# Design review: a VH/VL binder against a TraR/DksA-family regulator

## The starting complex

The target was a transcriptional regulator of the TraR/DksA family from Candidatus Jorgensenbacteria, possibly one domain of it. The binder was an antibody Fv. Residues are numbered sequentially along each chain.

Target sequence: MSLSEKQIKEFETRLLAEKKEIEEGIEKMRADLDFGDDTDHLDEEADETEEMTKFIGVKKPLEEKMAAIDVALERIKNGTYDKCESCGKEIELEVLEAAPESGLCKSCKIK

Starting binder, VH and VL: VH: DVQLQESGPSLVKPSQTLSLTCSVTGDPISNQFWSWIRKFPGNRLEYMGYVNPLGETSYNPSLKSRISITRDTSKNQYYLDLNSVTTEDTATYYCANNFLTYWGQGTLVTVSA VL: DIVLTQSPATLSVTPGNSVSLSCRASQSVGSELHWYQQKSHESPRLLIKAASTLMSGIPSRFSGSGSGTDFTLSINSVETEDFGMYFCQQDDTDHDTFGGGTKLEIK

A model of the two together, with the target as the first chain:
Amino acid sequence: MSLSEKQIKEFETRLLAEKKEIEEGIEKMRADLDFGDDTDHLDEEADETEEMTKFIGVKKPLEEKMAAIDVALERIKNGTYDKCESCGKEIELEVLEAAPESGLCKSCKIK
Amino acid sequence: DVQLQESGPSLVKPSQTLSLTCSVTGDPISNQFWSWIRKFPGNRLEYMGYVNPLGETSYNPSLKSRISITRDTSKNQYYLDLNSVTTEDTATYYCANNFLTYWGQGTLVTVSA
Amino acid sequence: DIVLTQSPATLSVTPGNSVSLSCRASQSVGSELHWYQQKSHESPRLLIKAASTLMSGIPSRFSGSGSGTDFTLSINSVETEDFGMYFCQQDDTDHDTFGGGTKLEIK
Repeated sequence: MSLSEKQIKEFETRLLAEKKEIEEGIEKMRADLDFGDDTDHLDEEADETEEMTKFIGVKKPLEEKMAAIDVALERIKNGTYDKCESCGKEIELEVLEAAPESGLCKSCKIK
Repeated sequence: DVQLQESGPSLVKPSQTLSLTCSVTGDPISNQFWSWIRKFPGNRLEYMGYVNPLGETSYNPSLKSRISITRDTSKNQYYLDLNSVTTEDTATYYCANNFLTYWGQGTLVTVSA
Repeated sequence: DIVLTQSPATLSVTPGNSVSLSCRASQSVGSELHWYQQKSHESPRLLIKAASTLMSGIPSRFSGSGSGTDFTLSINSVETEDFGMYFCQQDDTDHDTFGGGTKLEIK
């Protein structure tokens, strides 16, 4: 069961839109930190460290998702998007509908 | 699980705008293609159009410039507006994903004077 | 627009018998032809994707065949729960279209 060209283009549009949203979200968070205001919350070294730790904790999962998106986009270019990276079988449509960046079929995701 | 539910008026007068809401639960709408379909009396189905994650739309040419599909990601809703309705727009209206694997229950809208 | 012509418009069948429903496209849609069932007071349900791929949870008595312009939905040994409307749909272009439907009813 292969994805149609139309379906692949729809998933590509979804991946590009999601990547853009993530990039904009990370940049907004960085810009908020770069405002550099001296507030009561940021007067101490511990407060600045806490804010950076929170930023890194939110940013890292988003960067991991962007990496998965980039891999999925490359797989679209090379014609392997709908093939499971573990077993080589086709990835189910419902898996890709839920998460277009998925590289594994349903059974391999459970493992 | 993703669930879709249509809401809006069941009766609209000719020349008015038909406005419907699709409420989506179980998944954010922000990164998917969402569509509207209608079924006329006599069981004919018509694909009306979609809105994509970039806010871009594609509409059935038979609806020309009467149709508008929009969304509000903060409410997890998307919308249908159909302008200048006539009695020929009487139908059951469905919201769905664009692969048409998930459908709402449908809502009957009657256009009558 | 691609016109999908379904025949027959109404098909009367005794449960236990087999039937075939036809869908013809005005131009080739490759394999991008899908089959839906709609029972009274329900939303359409996808049965067959891409001409011949049975969706998860659909009974194996349903099958699809065809490519290009001529497509068939087959139901072996029709059961009472199978009565209702059947639609074909194409999505080979930007603009999806549906066939006019076949009503499957008890003979």

The complexes and the outcomes below were all computed from models; no binding has been measured.

In the starting model, VH lay along a target helix. From CDR-H1, Phe33 packed on target Glu10, Thr13 and Arg14, while Asn31 and Gln32 met Arg14. From CDR-H2, Pro53 packed on Arg14 and Leu54 on Ala17. In CDR-H3, Asn98 hydrogen-bonded to Glu10, and Phe99 packed on Gln7, Glu10, Phe11, Leu93 and Glu97. VL Asp96 formed a salt bridge with Lys6.

Each mutant was built on the running best, which was replaced only when a mutant was predicted to be better.

## CDR-H1 and CDR-H2 along the helix

Following VH F33K, the binder was predicted to bind the target less tightly, so the starting design was kept. Phe33 had packed on Glu10, Thr13 and Arg14; the model gave no reliable placement for Lys33. A likely reason is the loss of the aromatic ring from this contact.

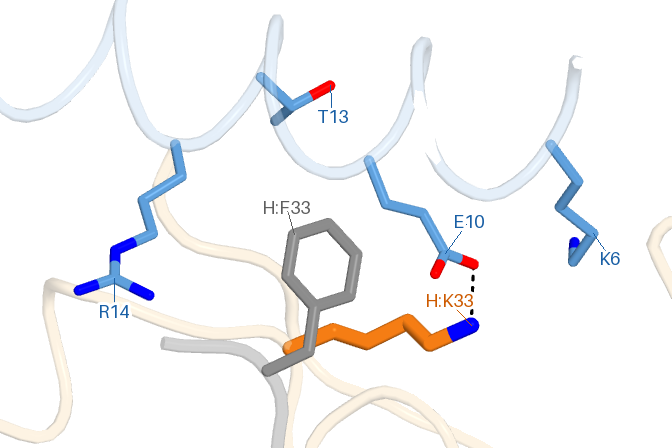
VH F33K, with the old side chain in gray, the new one in orange and target residues Lys6, Glu10, Thr13 and Arg14 in blue. Dashes in these pictures mark polar contacts in a single prediction; only those that persist from model to model count as bonds in the text.

With VH L54I in place, engagement with the target was predicted to be impaired, and the running best stayed as it was. Leu54 had packed on Ala17 from CDR-H2. No dependable contacts could be read for Ile54. The two side chains are equally greasy and similar in size, so the difference may lie in shape.

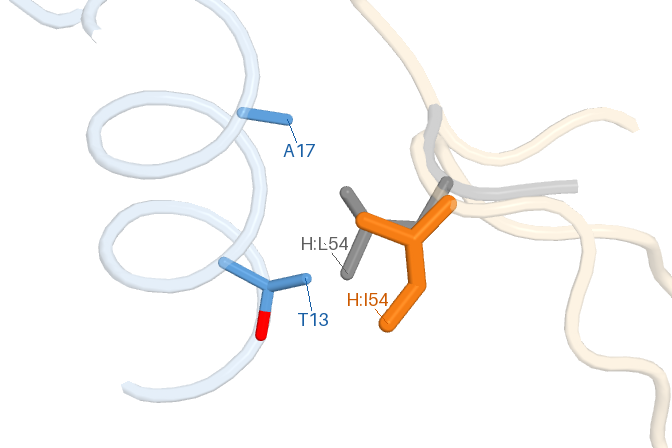
VH L54I beside target residues Thr13 and Ala17.

The VH N31H and F33H double mutant was predicted to bind the target more tightly than the running best, and it was carried forward. The pose shifted. His31 hydrogen-bonded to Arg14 through its side chain and packed on it, where Asn31 had used its backbone. His33 kept the packing on Glu10 and Thr13 but not on Arg14. Asn52 and Pro53 gained contact with Thr13, and Leu54 with Leu16, while Asn97 lost Glu97 and Phe99 lost Phe11 and Leu93. The substitutions were made together, so neither can be given the credit.

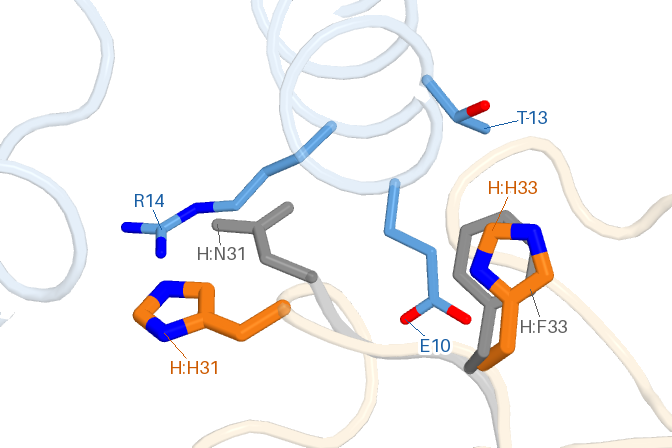
VH N31H and F33H near target residues Glu10, Thr13 and Arg14, with the old binder laid onto the new pose.

What VH L54A produced, where the target is concerned, was much weaker predicted binding; the double mutant remained the running best. Leu54 now packed on Thr13, Leu16 and Ala17. Ala54 had no trustworthy modelled position. The smaller side chain probably left much of that nonpolar contact unfilled.

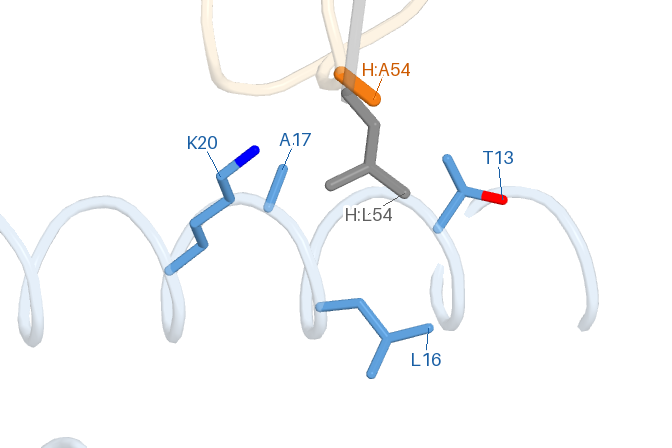
VH L54A beside target residues Thr13, Leu16, Ala17 and Lys20.

## CDR-H3 and its neighbors over Glu10

For VH N98W, the predicted interface with the target was likely better than that of the running best, and the substitution was carried forward. Asn98 had hydrogen-bonded to Glu10. Trp98 instead packed on Lys6, Lys9 and Glu10, and its backbone hydrogen-bonded to Lys6. His33 gained hydrogen bonds to Glu10 through both backbone and side chain, and Gln32 packed on Glu10, though His31 lost its hydrogen bond to Arg14. The gain plausibly came from the large aromatic surface of Trp98.

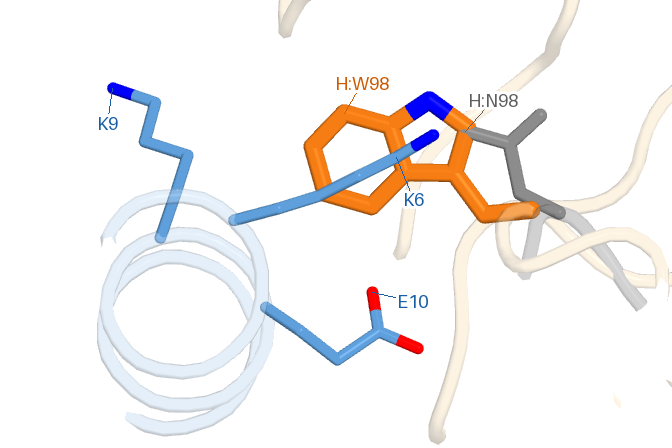
VH N98W beside target residues Lys6, Lys9 and Glu10.

Following VH P53Q, the binder was predicted to bind the target about as tightly as the running best, which was left unchanged. Pro53 sat in CDR-H2 against Thr13 and Arg14. Gln53 kept both contacts and added a side-chain hydrogen bond to the backbone of Glu10. That extra bond brought no predicted gain.

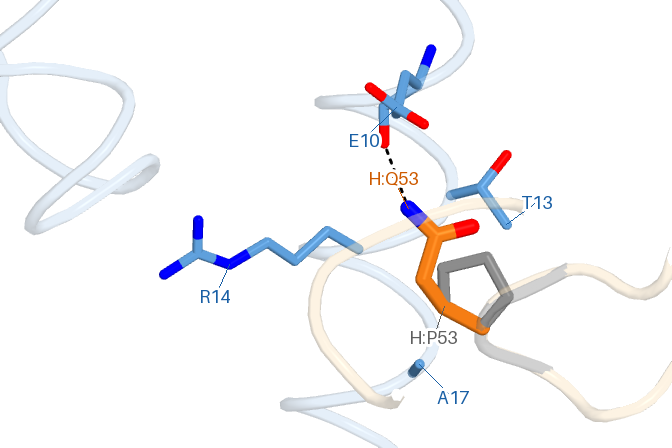
VH P53Q beside target residues Glu10, Thr13, Arg14 and Ala17.

With VH W98Y in place, engagement with the target was predicted to be severely impaired, and Trp98 was retained. Trp98 had covered Lys6, Lys9 and Glu10; Tyr98 could not be placed with confidence. Tyrosine is aromatic too, but smaller, so aromatic character alone seemed not to be enough here.

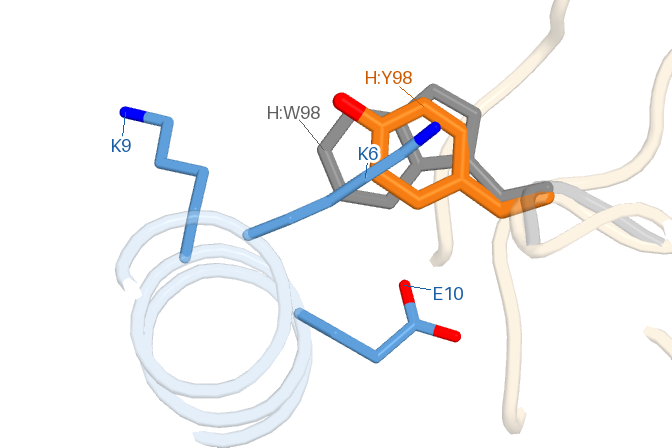
VH W98Y near target residues Lys6, Lys9 and Glu10, with the variant laid onto the earlier design's pose.

The VH Q32H mutant was predicted to bind the target more tightly than the running best and took its place. Gln32, in CDR-H1, had only packed on Glu10. His32 kept that packing and added a side-chain hydrogen bond to the same residue. This polar contact with an acidic partner probably helped.

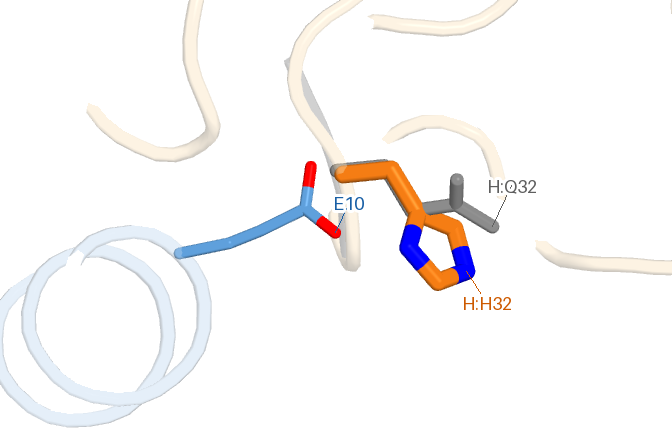
VH Q32H beside target residue Glu10.

What VH F99W produced, where the target is concerned, was much weaker predicted binding, and Phe99 was kept. Phe99 had packed on Lys6, Gln7 and Glu10. Trp99 preserved all three contacts and even hydrogen-bonded to Glu10, but His32 lost its packing on Glu10 and His33 its side-chain hydrogen bond there. The bulkier ring may have disturbed these neighbors.

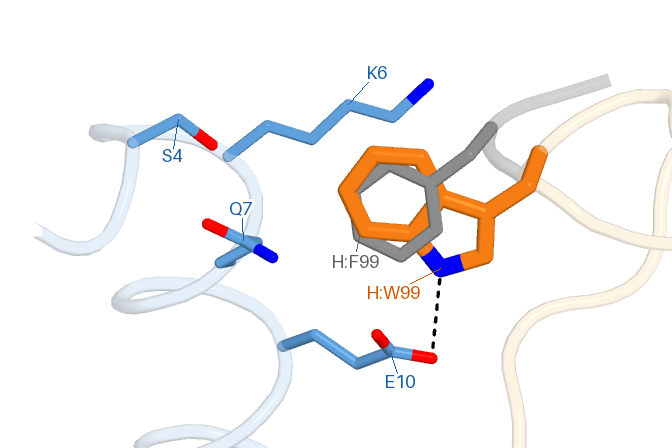
VH F99W beside target residues Ser4, Lys6, Gln7 and Glu10.

## CDR-H2, CDR-H3 and the VL side

For VH P53I with VL D91E, the predicted interface with the target was likely far worse than that of the running best, so neither substitution was kept. Ile53 still packed on Thr13 and Arg14. VL Asp91, in CDR-L3, had formed a salt bridge with Lys6, whereas Glu91 only packed on it. VL Thr93 gained packing on Glu5, while His31 lost its packing on Arg14 and His33 its side-chain hydrogen bond to Glu10. This pair alone could not show which substitution did the harm.

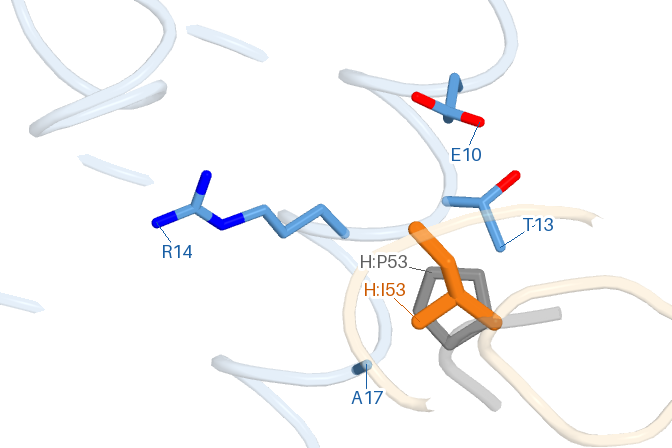
VH P53I, from the pair with VL D91E, beside target residues Glu10, Thr13, Arg14 and Ala17.

Following VH F99L, the binder was predicted to bind the target about as tightly as the running best, which did not change. Leu99 still packed on Lys6 and Gln7 but no longer on Glu10. The side-chain hydrogen bond from His33 to Glu10 and the backbone one from Trp98 to Lys6 also disappeared. The contacts do not explain why these losses cost so little.

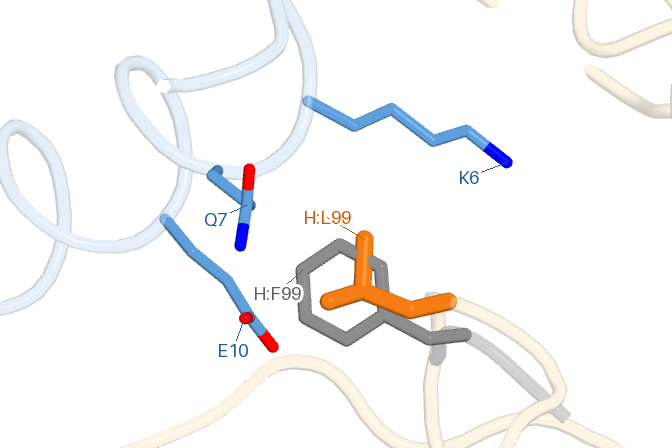
VH F99L beside target residues Lys6, Gln7 and Glu10.

With VH P53D in place, engagement with the target was predicted to be severely impaired, and Pro53 stayed. Pro53 had packed on Thr13 and Arg14, but Asp53 had no credible modelled pose. An acidic residue might have been expected to suit Arg14; the model gave no support for that, and no contacts to explain the loss.

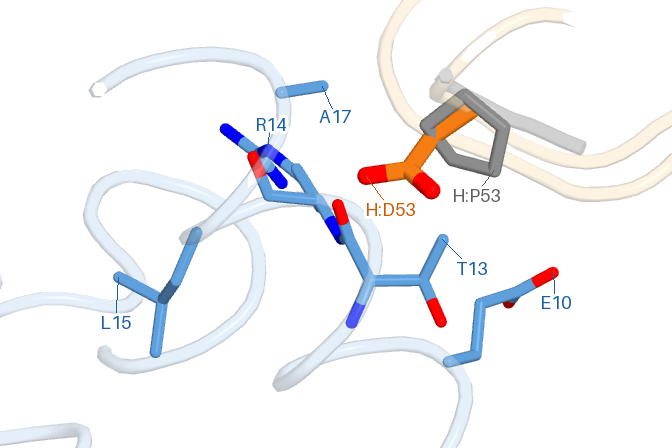
VH P53D near target residues Glu10, Thr13, Arg14, Leu15 and Ala17, with the variant laid onto the earlier design's pose.

The VL H95L mutant was predicted to bind the target about as well as the running best, which was retained. Neither His95 nor Leu95, in CDR-L3, made a lasting contact with the target, which fits the lack of change.

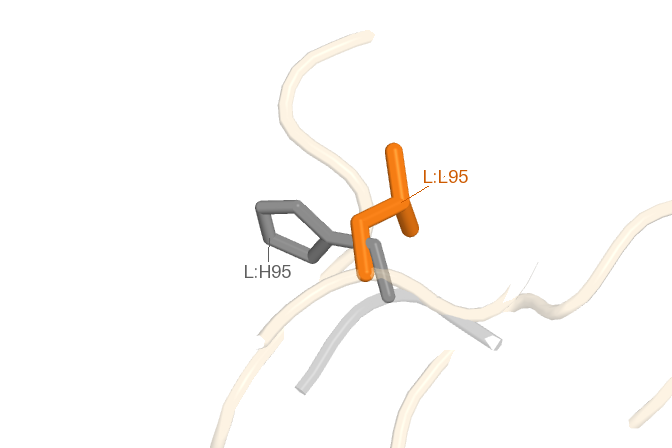
VL H95L, with no target residue close enough to be drawn.

What VH P28S produced, where the target is concerned, was essentially unaltered predicted binding; the running best stood. Position 28 is in CDR-H1, but neither proline nor serine made a stable target contact there.

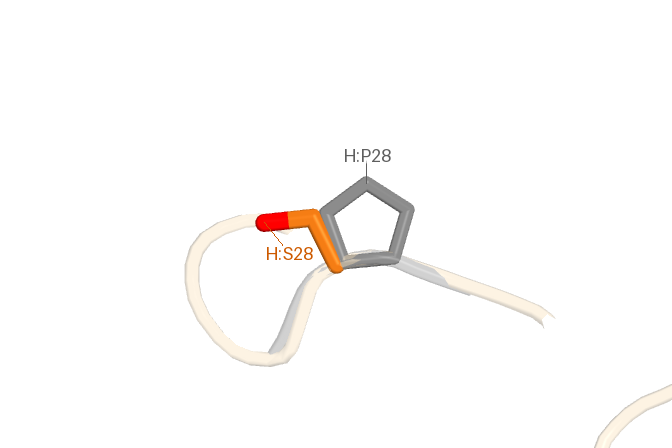
VH P28S, with no target residue close enough to be drawn.

For VH P53T, the predicted interface with the target was likely far worse than that of the running best, and the substitution was dropped. Thr53 hydrogen-bonded to the side chain of Thr13 and to the backbone of Thr13 and Arg14, while still packing on Arg14. However, His33 lost its side-chain hydrogen bond to Glu10 and Leu54 its packing on Leu16. The new polar contacts evidently did not compensate in the prediction.

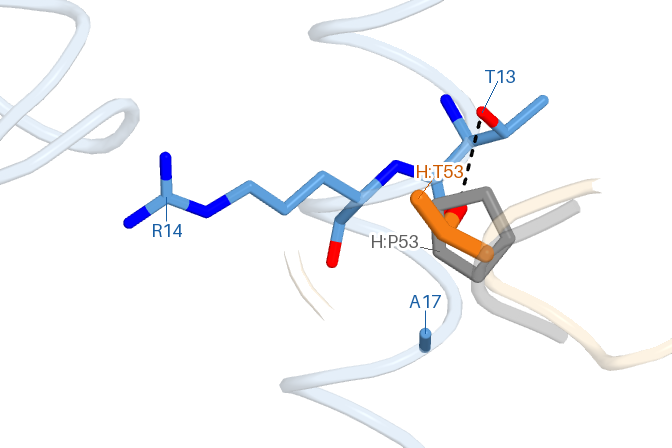
VH P53T beside target residues Thr13, Arg14 and Ala17.

Following VH P53I alone, the binder was predicted to bind the target far less tightly, and Pro53 was kept. Ile53 packed on Glu10, Thr13 and Arg14, one residue more than Pro53. Even so, His33 lost its side-chain hydrogen bond to Glu10, Asn52 its contact with Thr13, and Leu54 its contact with Leu16. P53I was therefore enough for a large predicted loss without VL D91E, whose own effect stayed unknown.

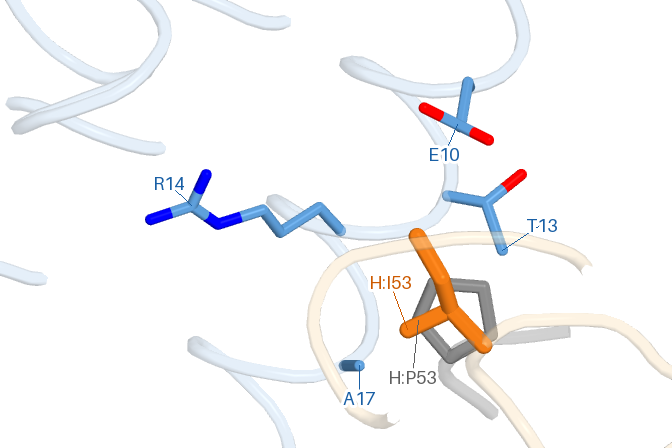
VH P53I alone, beside target residues Glu10, Thr13, Arg14 and Ala17.

With VH L54F and VL D96P in place, engagement with the target was predicted to be severely impaired, and neither was carried forward. Phe54 kept the packing on Thr13, Leu16 and Ala17 and reached Lys20. VL Asp96 had made only marginal contact with Lys6, and Pro96 made none that lasted. VL Thr93 gained packing on Lys9, but His32 lost its packing on Glu10, His33 its backbone hydrogen bond there, and Pro53 its packing on Arg14. The two effects cannot be separated.

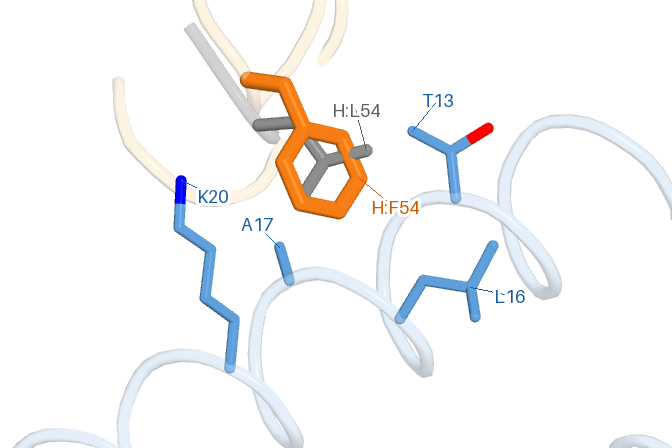
VH L54F, from the pair with VL D96P, beside target residues Thr13, Leu16, Ala17 and Lys20.

The VH P53V mutant was predicted to bind the target far less tightly than the running best, which was left as it was. Pro53 had packed on Thr13 and Arg14; for Val53 the model offered no pose worth interpreting. The contacts therefore cannot explain the loss.

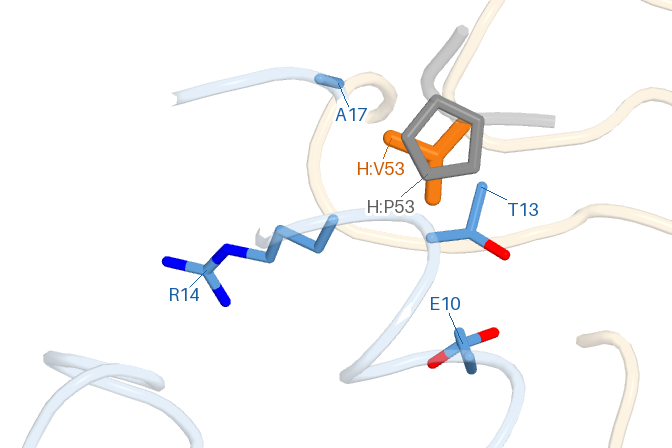
VH P53V beside target residues Glu10, Thr13, Arg14 and Ala17.

## The resulting design

The overall best was the design carrying VH N31H, Q32H, F33H and N98W, predicted to bind far better than the starting binder.

Final binder, VH and VL: VH: DVQLQESGPSLVKPSQTLSLTCSVTGDPISHHHWSWIRKFPGNRLEYMGYVNPLGETSYNPSLKSRISITRDTSKNQYYLDLNSVTTEDTATYYCANWFLTYWGQGTLVTVSA VL: DIVLTQSPATLSVTPGNSVSLSCRASQSVGSELHWYQQKSHESPRLLIKAASTLMSGIPSRFSGSGSGTDFTLSINSVETEDFGMYFCQQDDTDHDTFGGGTKLEIK

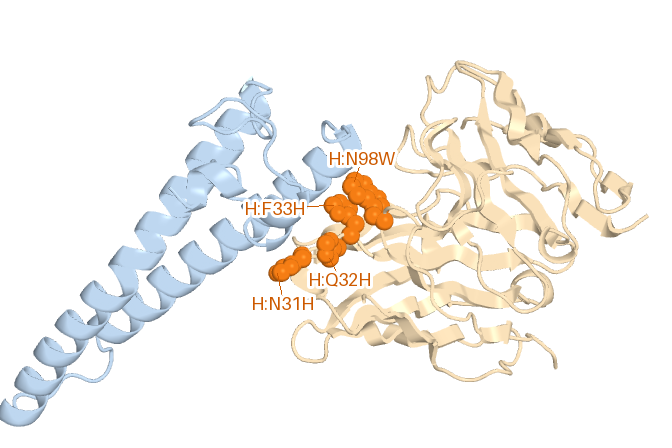
The whole final complex, with the target in pale blue, the binder in pale orange and the side chains that differ from the start as orange spheres.

## What this target wants from a binder

The predictions favor a VH-led interface along the target helix from Lys6 to Ala17, with Glu10 at its center. In CDR-H1, they favor histidine at 32 and 33, where both side chains hydrogen-bonded to Glu10, and histidine at 31, which packed on Arg14. The evidence for 31 and 33 comes from a joint change; lysine at 33 was disfavored.

At VH 98, a large aromatic side chain over Lys6, Lys9 and Glu10 is favored: tryptophan outranked asparagine, and tyrosine was no substitute. At VH 99, phenylalanine and leucine were predicted to be about equal, while tryptophan is best avoided.

In CDR-H2, leucine at 54 suits the nonpolar patch around Leu16 and Ala17. Isoleucine and especially alanine were disfavored, and phenylalanine fared badly only in company with VL D96P. At 53, proline or glutamine is favored; aspartate, threonine, isoleucine and valine all carried large predicted losses. Added contacts at this position were a poor guide to outcome.

On the VL side, keeping Asp91 for its salt bridge with Lys6 is prudent, though its importance was never isolated. VL 95 and VH 28 made no steady target contact, and the single changes tried there made little predicted difference.